# Varying a minibinder against a cupin family protein

The target is a quercetin dioxygenase-like cupin family protein from Actinomycetes.

Target sequence: MTYSPGPHDLTALTRTTLAAALDDPHGRHGDLLLRDGHLRQSIIALKSGAKLADHNAPPAATLQVLLGAVDVTAGSGADLHLEQGQLVQLTKERHGVTAREDSVFLLTTVTGVEEEGHGG

Starting binder sequence: GPPLTPEERRLKLRYDEPFYDAFMAWLLKFGTDKPSEEQKQAVKQAFLASLPPEGRRAIEEHPAVFEALWRKYDRQ

Modelled complex:
Amino acid sequence: MTYSPGPHDLTALTRTTLAAALDDPHGRHGDLLLRDGHLRQSIIALKSGAKLADHNAPPAATLQVLLGAVDVTAGSGADLHLEQGQLVQLTKERHGVTAREDSVFLLTTVTGVEEEGHGG
Amino acid sequence: GPPLTPEERRLKLRYDEPFYDAFMAWLLKFGTDKPSEEQKQAVKQAFLASLPPEGRRAIEEHPAVFEALWRKYDRQ
């Protein structure tokens, strides 16, 4: 798979990614748009009511809503309600993302770096 | 499980990125809140398939590395 540095048209990708999610049996679709060493950016669409299942975030991550509205659920904390245009830093806790309406978000992550240990 | 050896820690760090890529691809396509052992093994096979031969051998020779990578992103 070849990854282009861009430019990526997020307006056009929002529309096509959502269309693909609407055609998907699980109501989800995403593409990894770029990789630059430890940095990743993915565009992800969820049909209304669809969920990106709970998982742990990488050491650093942000979520930016490009269209619609999502709830970010944390296992130990209150839900974060995000609307189009909002950006949040994700904590290291286990997270899931549920779409309150047809939604598209940009996920930015940093992987492959040392984790901080809580036990020591 | 037992702590990773220094070699296993290096391998975990070295292969974190391709593991995350395989894990996210699976999560988007098929993922659930409580993955089955079959789903976990499917992610493992996709991860291994993404690696060059020396990476595949390293992961296969050090099964604790895959387990630690899986735990990093699935549980806690």

All structures and changes in binding here are computed predictions, not measurements.

## Round 1: D16S/F23Q

Problem: If I introduce D16S/F23Q into the binder's first helix, does binding go down?

Solution: Yes, predicted binding drops. S16 keeps the hydrogen bond to the backbone of target G112 but no longer nestles against it. The binder's F23 lies against target H55, whereas Q23 only grazes it. Nearby, binder D21 loses its salt bridge to target R35. Either edit could be responsible, and neither is kept.

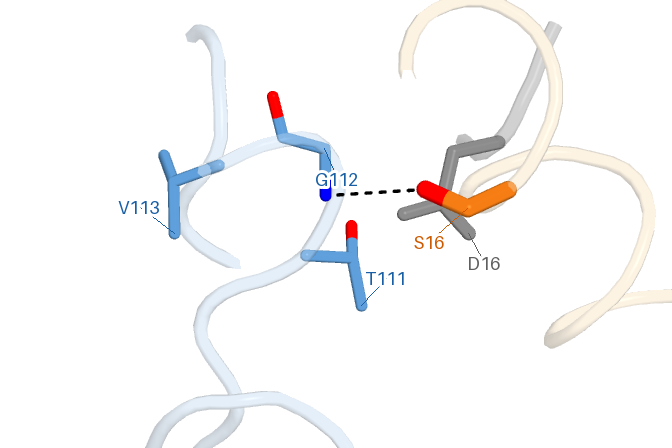
D16S beside target T111, G112 and V113, with the old side chain gray, the new one orange and target residues blue. In every panel, a dashed line is a polar contact in that particular model; the text follows the consensus of the predictions, so the two can differ.

## Round 2: Y20Q

Problem: Does Y20Q undermine what the starting design already does well?

Solution: Yes, it undermines the modelled binding. From helix 1, the binder's Y20 spans target P58, T109 and T111, while glutamine reaches only T111. Binder Y73 also loses touch with target P58. A broad ring probably covers this patch better than a thin, polar chain, and tyrosine stays.

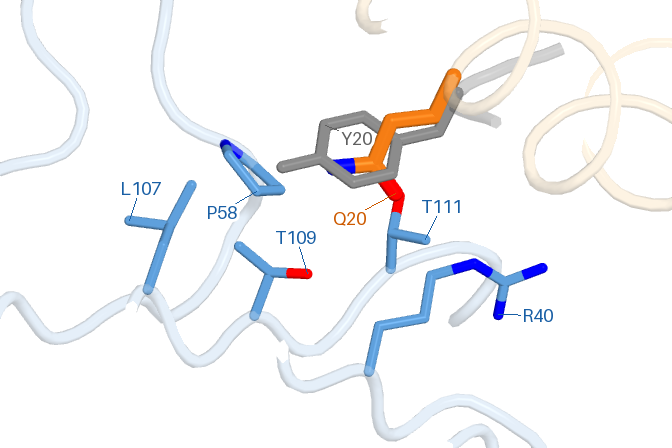
Y20Q with target R40, P58, L107, T109 and T111.

## Round 3: Y73Q

Problem: With Y73Q, would the binder hold the target more firmly?

Solution: No, it is predicted to hold less firmly. In helix 4, binder Y73 rests on target P58 and makes a backbone-to-backbone hydrogen bond with target N56. Q73 gives these up for a backbone hydrogen bond to target R94. The ring may help seat this helix against the target's loop, and it is retained.

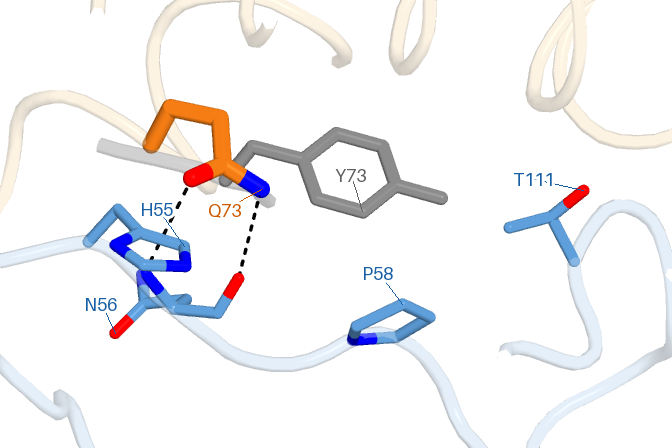
Y73Q with target H55, N56, P58 and T111.

## Round 4: D74S/Q76N

Problem: Does D74S/Q76N bring stronger binding than the best design so far?

Solution: No, predicted binding is about the same. Binder position 74, in helix 4, hydrogen bonds to target R94 through its backbone, which serine can do as well as aspartate. At the binder's tail, neither Q76 nor N76 makes lasting contact. The starting design remains in place.

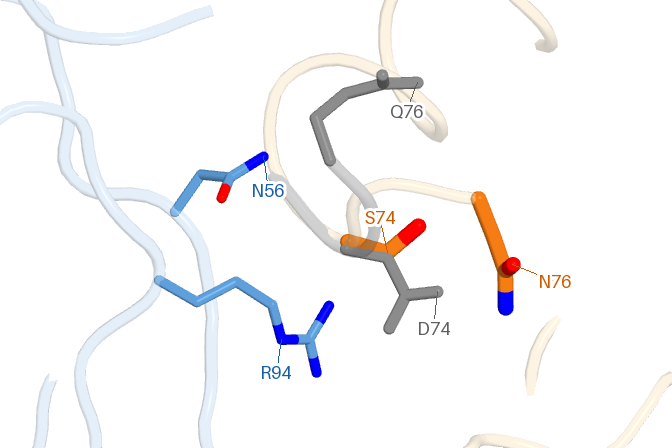
D74S/Q76N near target N56 and R94.

## Round 5: D33R

Problem: How does D33R alter the way the binder recognises the target?

Solution: Predicted recognition worsens. The binder's loop residue D33 forms a salt bridge with target K51 and hydrogen bonds with target R94 and the backbone of target D54. Arginine loses these and brings a positive charge close to K51. Trading attraction for repulsion probably adds to the cost, and the edit is dropped.

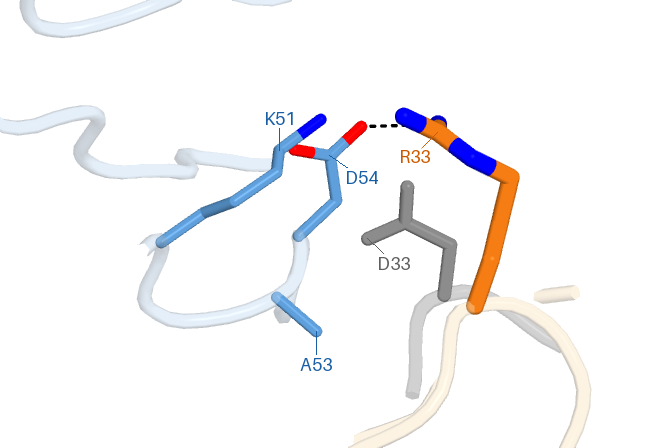
D33R with target K51, A53 and D54.

## Round 6: L27R

Problem: What does L27R do to the interaction between binder and target?

Solution: The predicted interaction is greatly diminished. Binder L27, in helix 1, sits against target L52 and H55. Arginine keeps those contacts and adds hydrogen bonds to target H55 and the A53 backbone, but binder D33 loses its hydrogen bond to target D54. The new bonds may not repay the cost of partly burying a charge. Leucine stays.

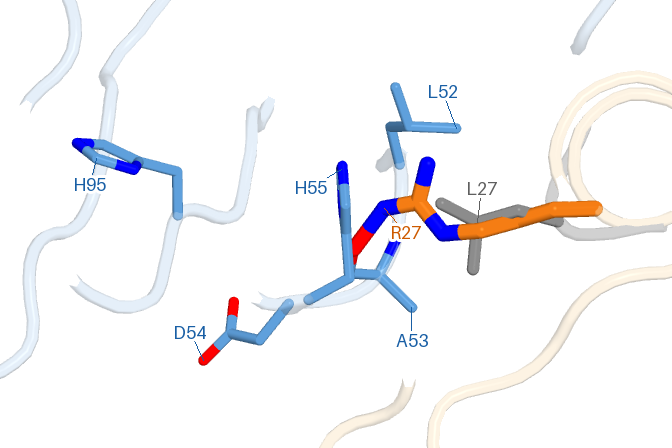
L27R with target L52, A53, D54, H55 and H95.

## Round 7: E17S

Problem: If I introduce E17S, does binding go down?

Solution: No, predicted binding goes up. In helix 1, binder E17 hydrogen bonds to target H38 and leans on target H38 and T111. Serine replaces all this with a hydrogen bond to T111, and binder K72 loses its salt bridge to target E115. These contacts do not readily explain the gain, though a short, neutral side chain may fit more easily. E17S is carried forward.

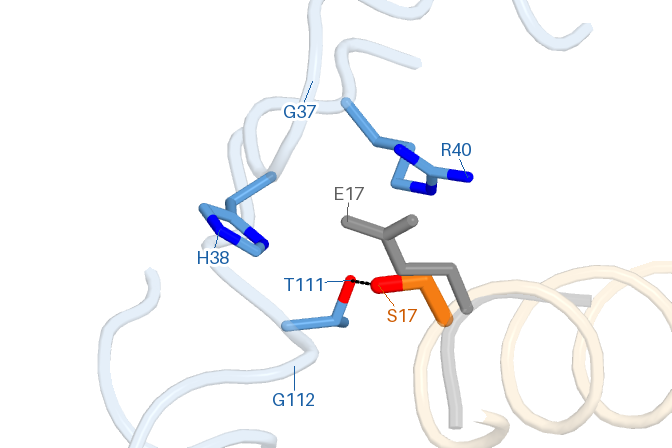
E17S with target G37, H38, R40, T111 and G112.

## Round 8: D21P

Problem: Does D21P undermine the best design so far?

Solution: Yes, predicted binding suffers severely. Binder D21 forms salt bridges with target R35 and R40, whereas proline makes no lasting contact. Proline also lacks the backbone NH that a helix uses for hydrogen bonding, so it may distort helix 1. That would fit losses further along, where binder L28 leaves target I44 and binder D33 loses its bridge to target K51. The edit is discarded.

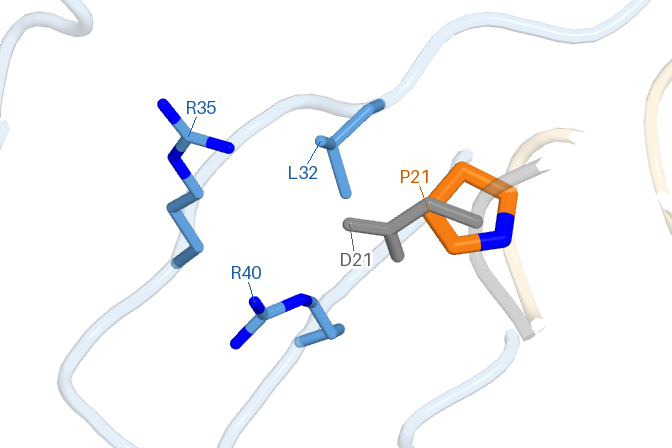
D21P with target L32, R35 and R40.

## Round 9: L13R

Problem: Would a binder carrying L13R grip the target more firmly?

Solution: No, the modelled grip is looser. Binder L13, in helix 1, lies along the target loop at G112, V113 and E114. Arginine exchanges that fit for a salt bridge with target E115. A charge pair that competes with water is plausibly worth less than leucine's close packing, and L13 remains.

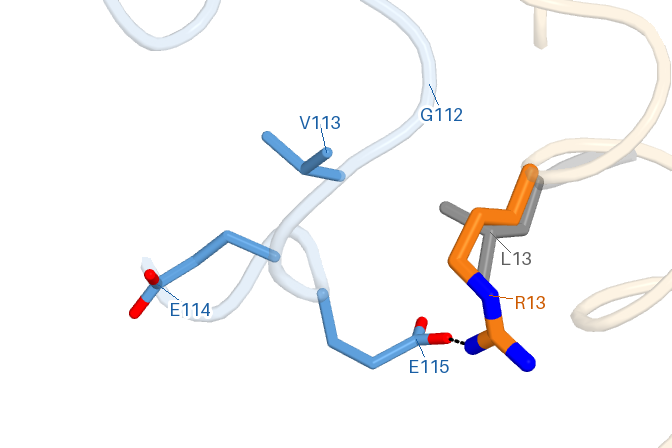
L13R with target G112, V113, E114 and E115.

## Round 10: L27E

Problem: Does L27E bring about stronger binding?

Solution: No, predicted binding weakens. Binder L27 now touches target L52, A53 and H55, and glutamate keeps only H55. Binder D33 again loses its hydrogen bond to target D54, although binder Y20 gains contacts. With either charge faring worse, this site appears to prefer a nonpolar side chain. The edit is not kept.

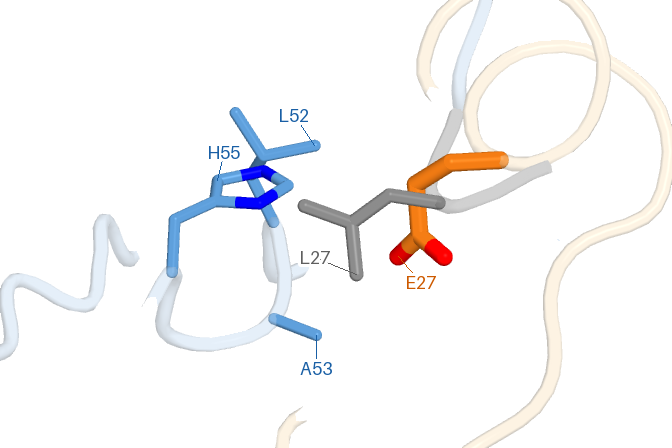
L27E with target L52, A53 and H55.

## Round 11: L28I

Problem: How does L28I change recognition of the target?

Solution: Recognition is predicted to improve. Near the end of helix 1, binder L28 contacts target G30 and I44, and its backbone hydrogen bonds to target R28. Isoleucine preserves all this and also presses against target R28 and H29. It branches closer to the backbone, which seems to suit the shape of this strand. L28I joins E17S in the best design so far.

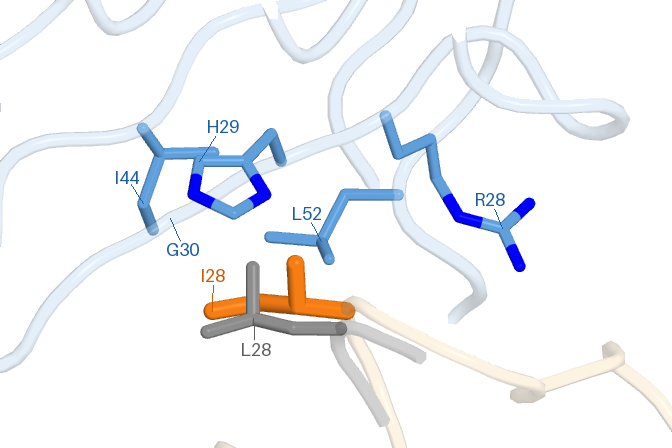
L28I with target R28, H29, G30, I44 and L52.

## Round 12: Q76N

Problem: How does Q76N alone affect the interaction?

Solution: It leaves the predicted interaction essentially unaltered. The binder's last residue only brushes target R94, whether it is glutamine or asparagine. Shortening such a loosely engaged side chain seems to matter little, and Q76 stays.

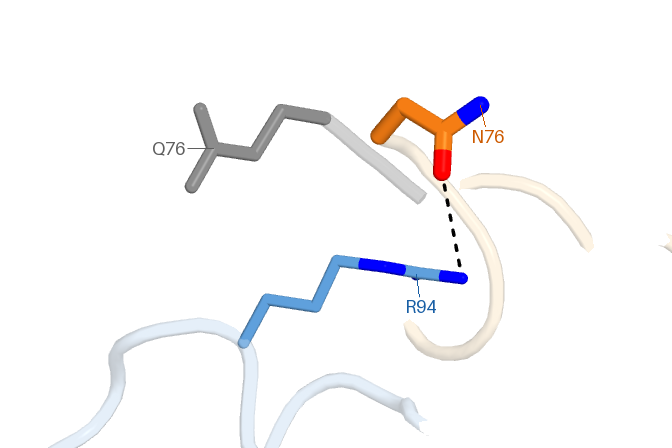
Q76N near target R94.

## Round 13: D74S

Problem: If I make D74S by itself, does binding fall?

Solution: No, predicted binding holds steady. The hydrogen bond from the binder's backbone to target R94 survives, as in round 4, suggesting that the negative charge contributes little in this design. The edit is not carried forward.

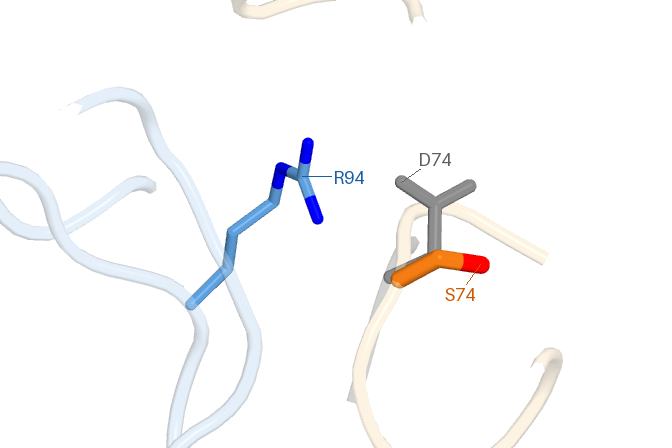
D74S near target R94.

## Round 14: Y20L

Problem: Does Y20L undercut what the best design so far does well?

Solution: Yes, computed binding is weaker. Leucine still meets target P58 and T111 but loses target T109, which glutamine also missed in round 2. Being hydrophobic is apparently not enough, and the reach of tyrosine's ring probably matters. The binder keeps Y20.

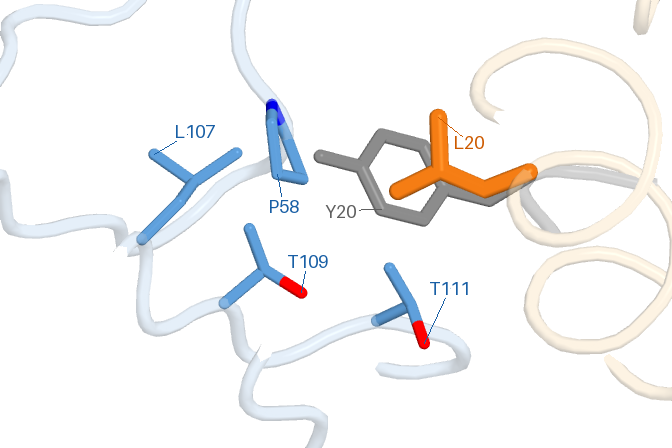
Y20L with target P58, L107, T109 and T111.

## Round 15: D33W

Problem: With D33W, would the binder hold on more firmly?

Solution: No, the predicted hold is less firm. Tryptophan rests against target D54 but gives up the salt bridge to target K51 and the hydrogen bonds to target D54 and R94. Aspartate's polar network seems to outweigh the drawback of sitting near the like-charged D54, and it stays.

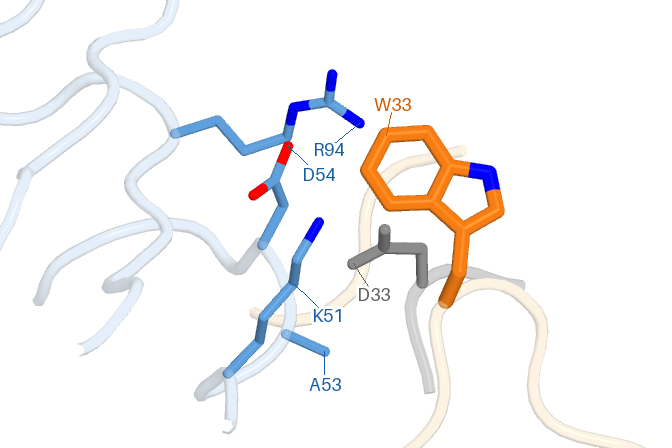
D33W with target K51, A53, D54 and R94.

## Round 16: F47L/D74S

Problem: Does F47L/D74S produce stronger binding?

Solution: No, predicted binding roughly matches the best design so far. Binder position 47, in helix 2, has no persistent contact with the target as either residue, and S74 again keeps its backbone hydrogen bond to target R94. Neither edit is adopted.

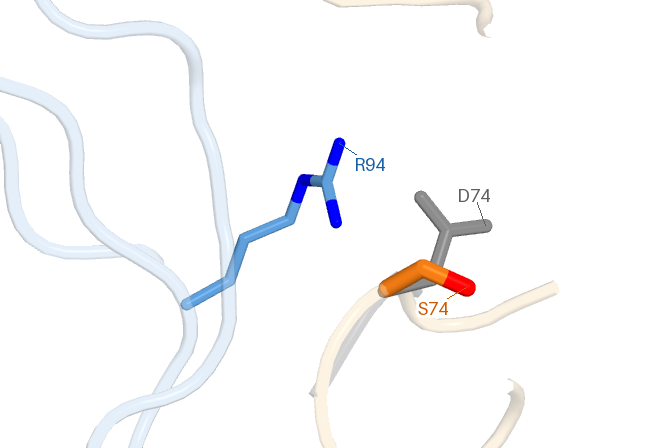
D74S beside target R94.

## Round 17: K72H

Problem: What happens to recognition with K72H?

Solution: Modelled recognition worsens. In the best design so far, binder K72 in helix 4 once more forms a salt bridge with target E115. Histidine keeps the backbone hydrogen bond to target N56 but offers E115 only a hydrogen bond, while binder D33 loses its packing against target D54. Lysine's length and charge may help, although round 7 suggests the bridge itself is not essential. K72 is retained.

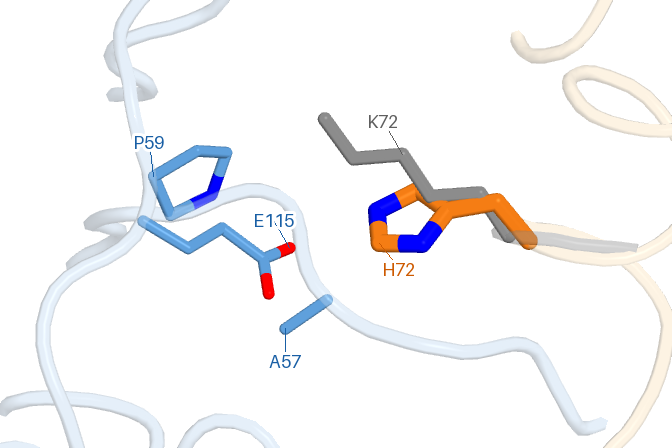
K72H with target A57, P59 and E115.

## Round 18: F30D/R75G

Problem: How does F30D/R75G alter the interaction with the target?

Solution: The predicted interaction is enhanced. Before and after, binder position 30 in helix 1 only skims target R28, with D30 also brushing target H26. Position 75 in the binder's tail stays at the fringe of target N56 and R94. The contacts do not explain the gain. A more negative binder may suit the nearby target arginines, but neither edit can be credited alone. Both are carried forward.

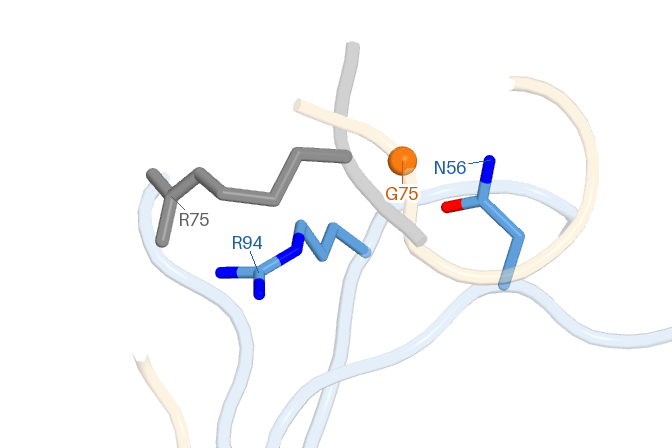
R75G near target N56 and R94.

## Round 19: D30L/D33Y

Problem: If I introduce D30L/D33Y, does binding go down?

Solution: Yes, predicted binding drops sharply. Binder position 30 remains marginal to the interface. Binder Y33 lies against target K51, A53 and D54 without aspartate's salt bridge or hydrogen bonds, and binder D74 loses a salt bridge to target R94. Rounds 5 and 15 make D33Y a likely contributor, but its share cannot be separated from that of D30L. Neither is kept.

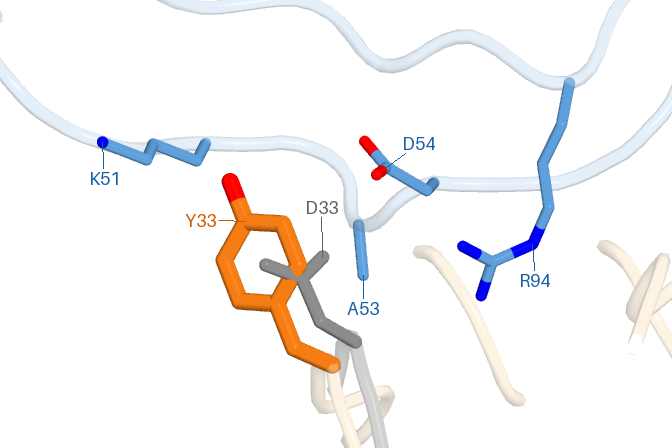
D33Y with target K51, A53, D54 and R94.

## What this target wants from a binder

The best design overall comes from round 18. It carries E17S/L28I/F30D/R75G and is predicted to bind far better than the start.

Final binder sequence: GPPLTPEERRLKLRYDSPFYDAFMAWLIKDGTDKPSEEQKQAVKQAFLASLPPEGRRAIEEHPAVFEALWRKYDGQ

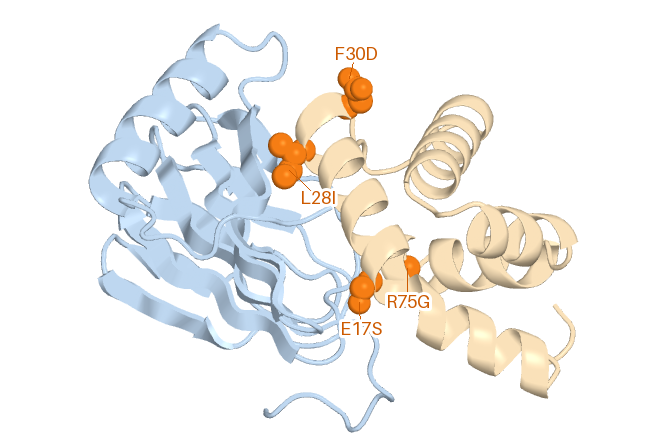
The whole final complex, with the target pale blue, the binder pale orange and side chains that differ from the start as orange spheres.

The predictions favor a first helix with well-fitted nonpolar and aromatic side chains. That means leucine at 13 against target G112 and V113, tyrosine at 20 across target P58, T109 and T111, leucine at 27 against target L52, A53 and H55, and isoleucine at 28 along target R28 to G30 and I44. In helix 4, they favor tyrosine at 73 on target P58 and lysine over histidine at 72. Binder D16 and F23 also contact the target, but are only tested together.

Around this surface, the predictions favor aspartate at 21 facing target R35 and R40, aspartate at 33 facing target K51, and a small serine at 17 hydrogen bonding to target T111. Binder D30 and G75 are favored as a pair, while the edits tried at 47, 74 and 76 make little difference.

The changes to avoid, by these predictions, are a charge at binder position 27, arginine at 13, proline at 21, loss of the ring at 20 or 73, and a bulky or positive replacement at 33. A new hydrogen bond or salt bridge is no guarantee of better predicted binding when it costs a side chain that already fits.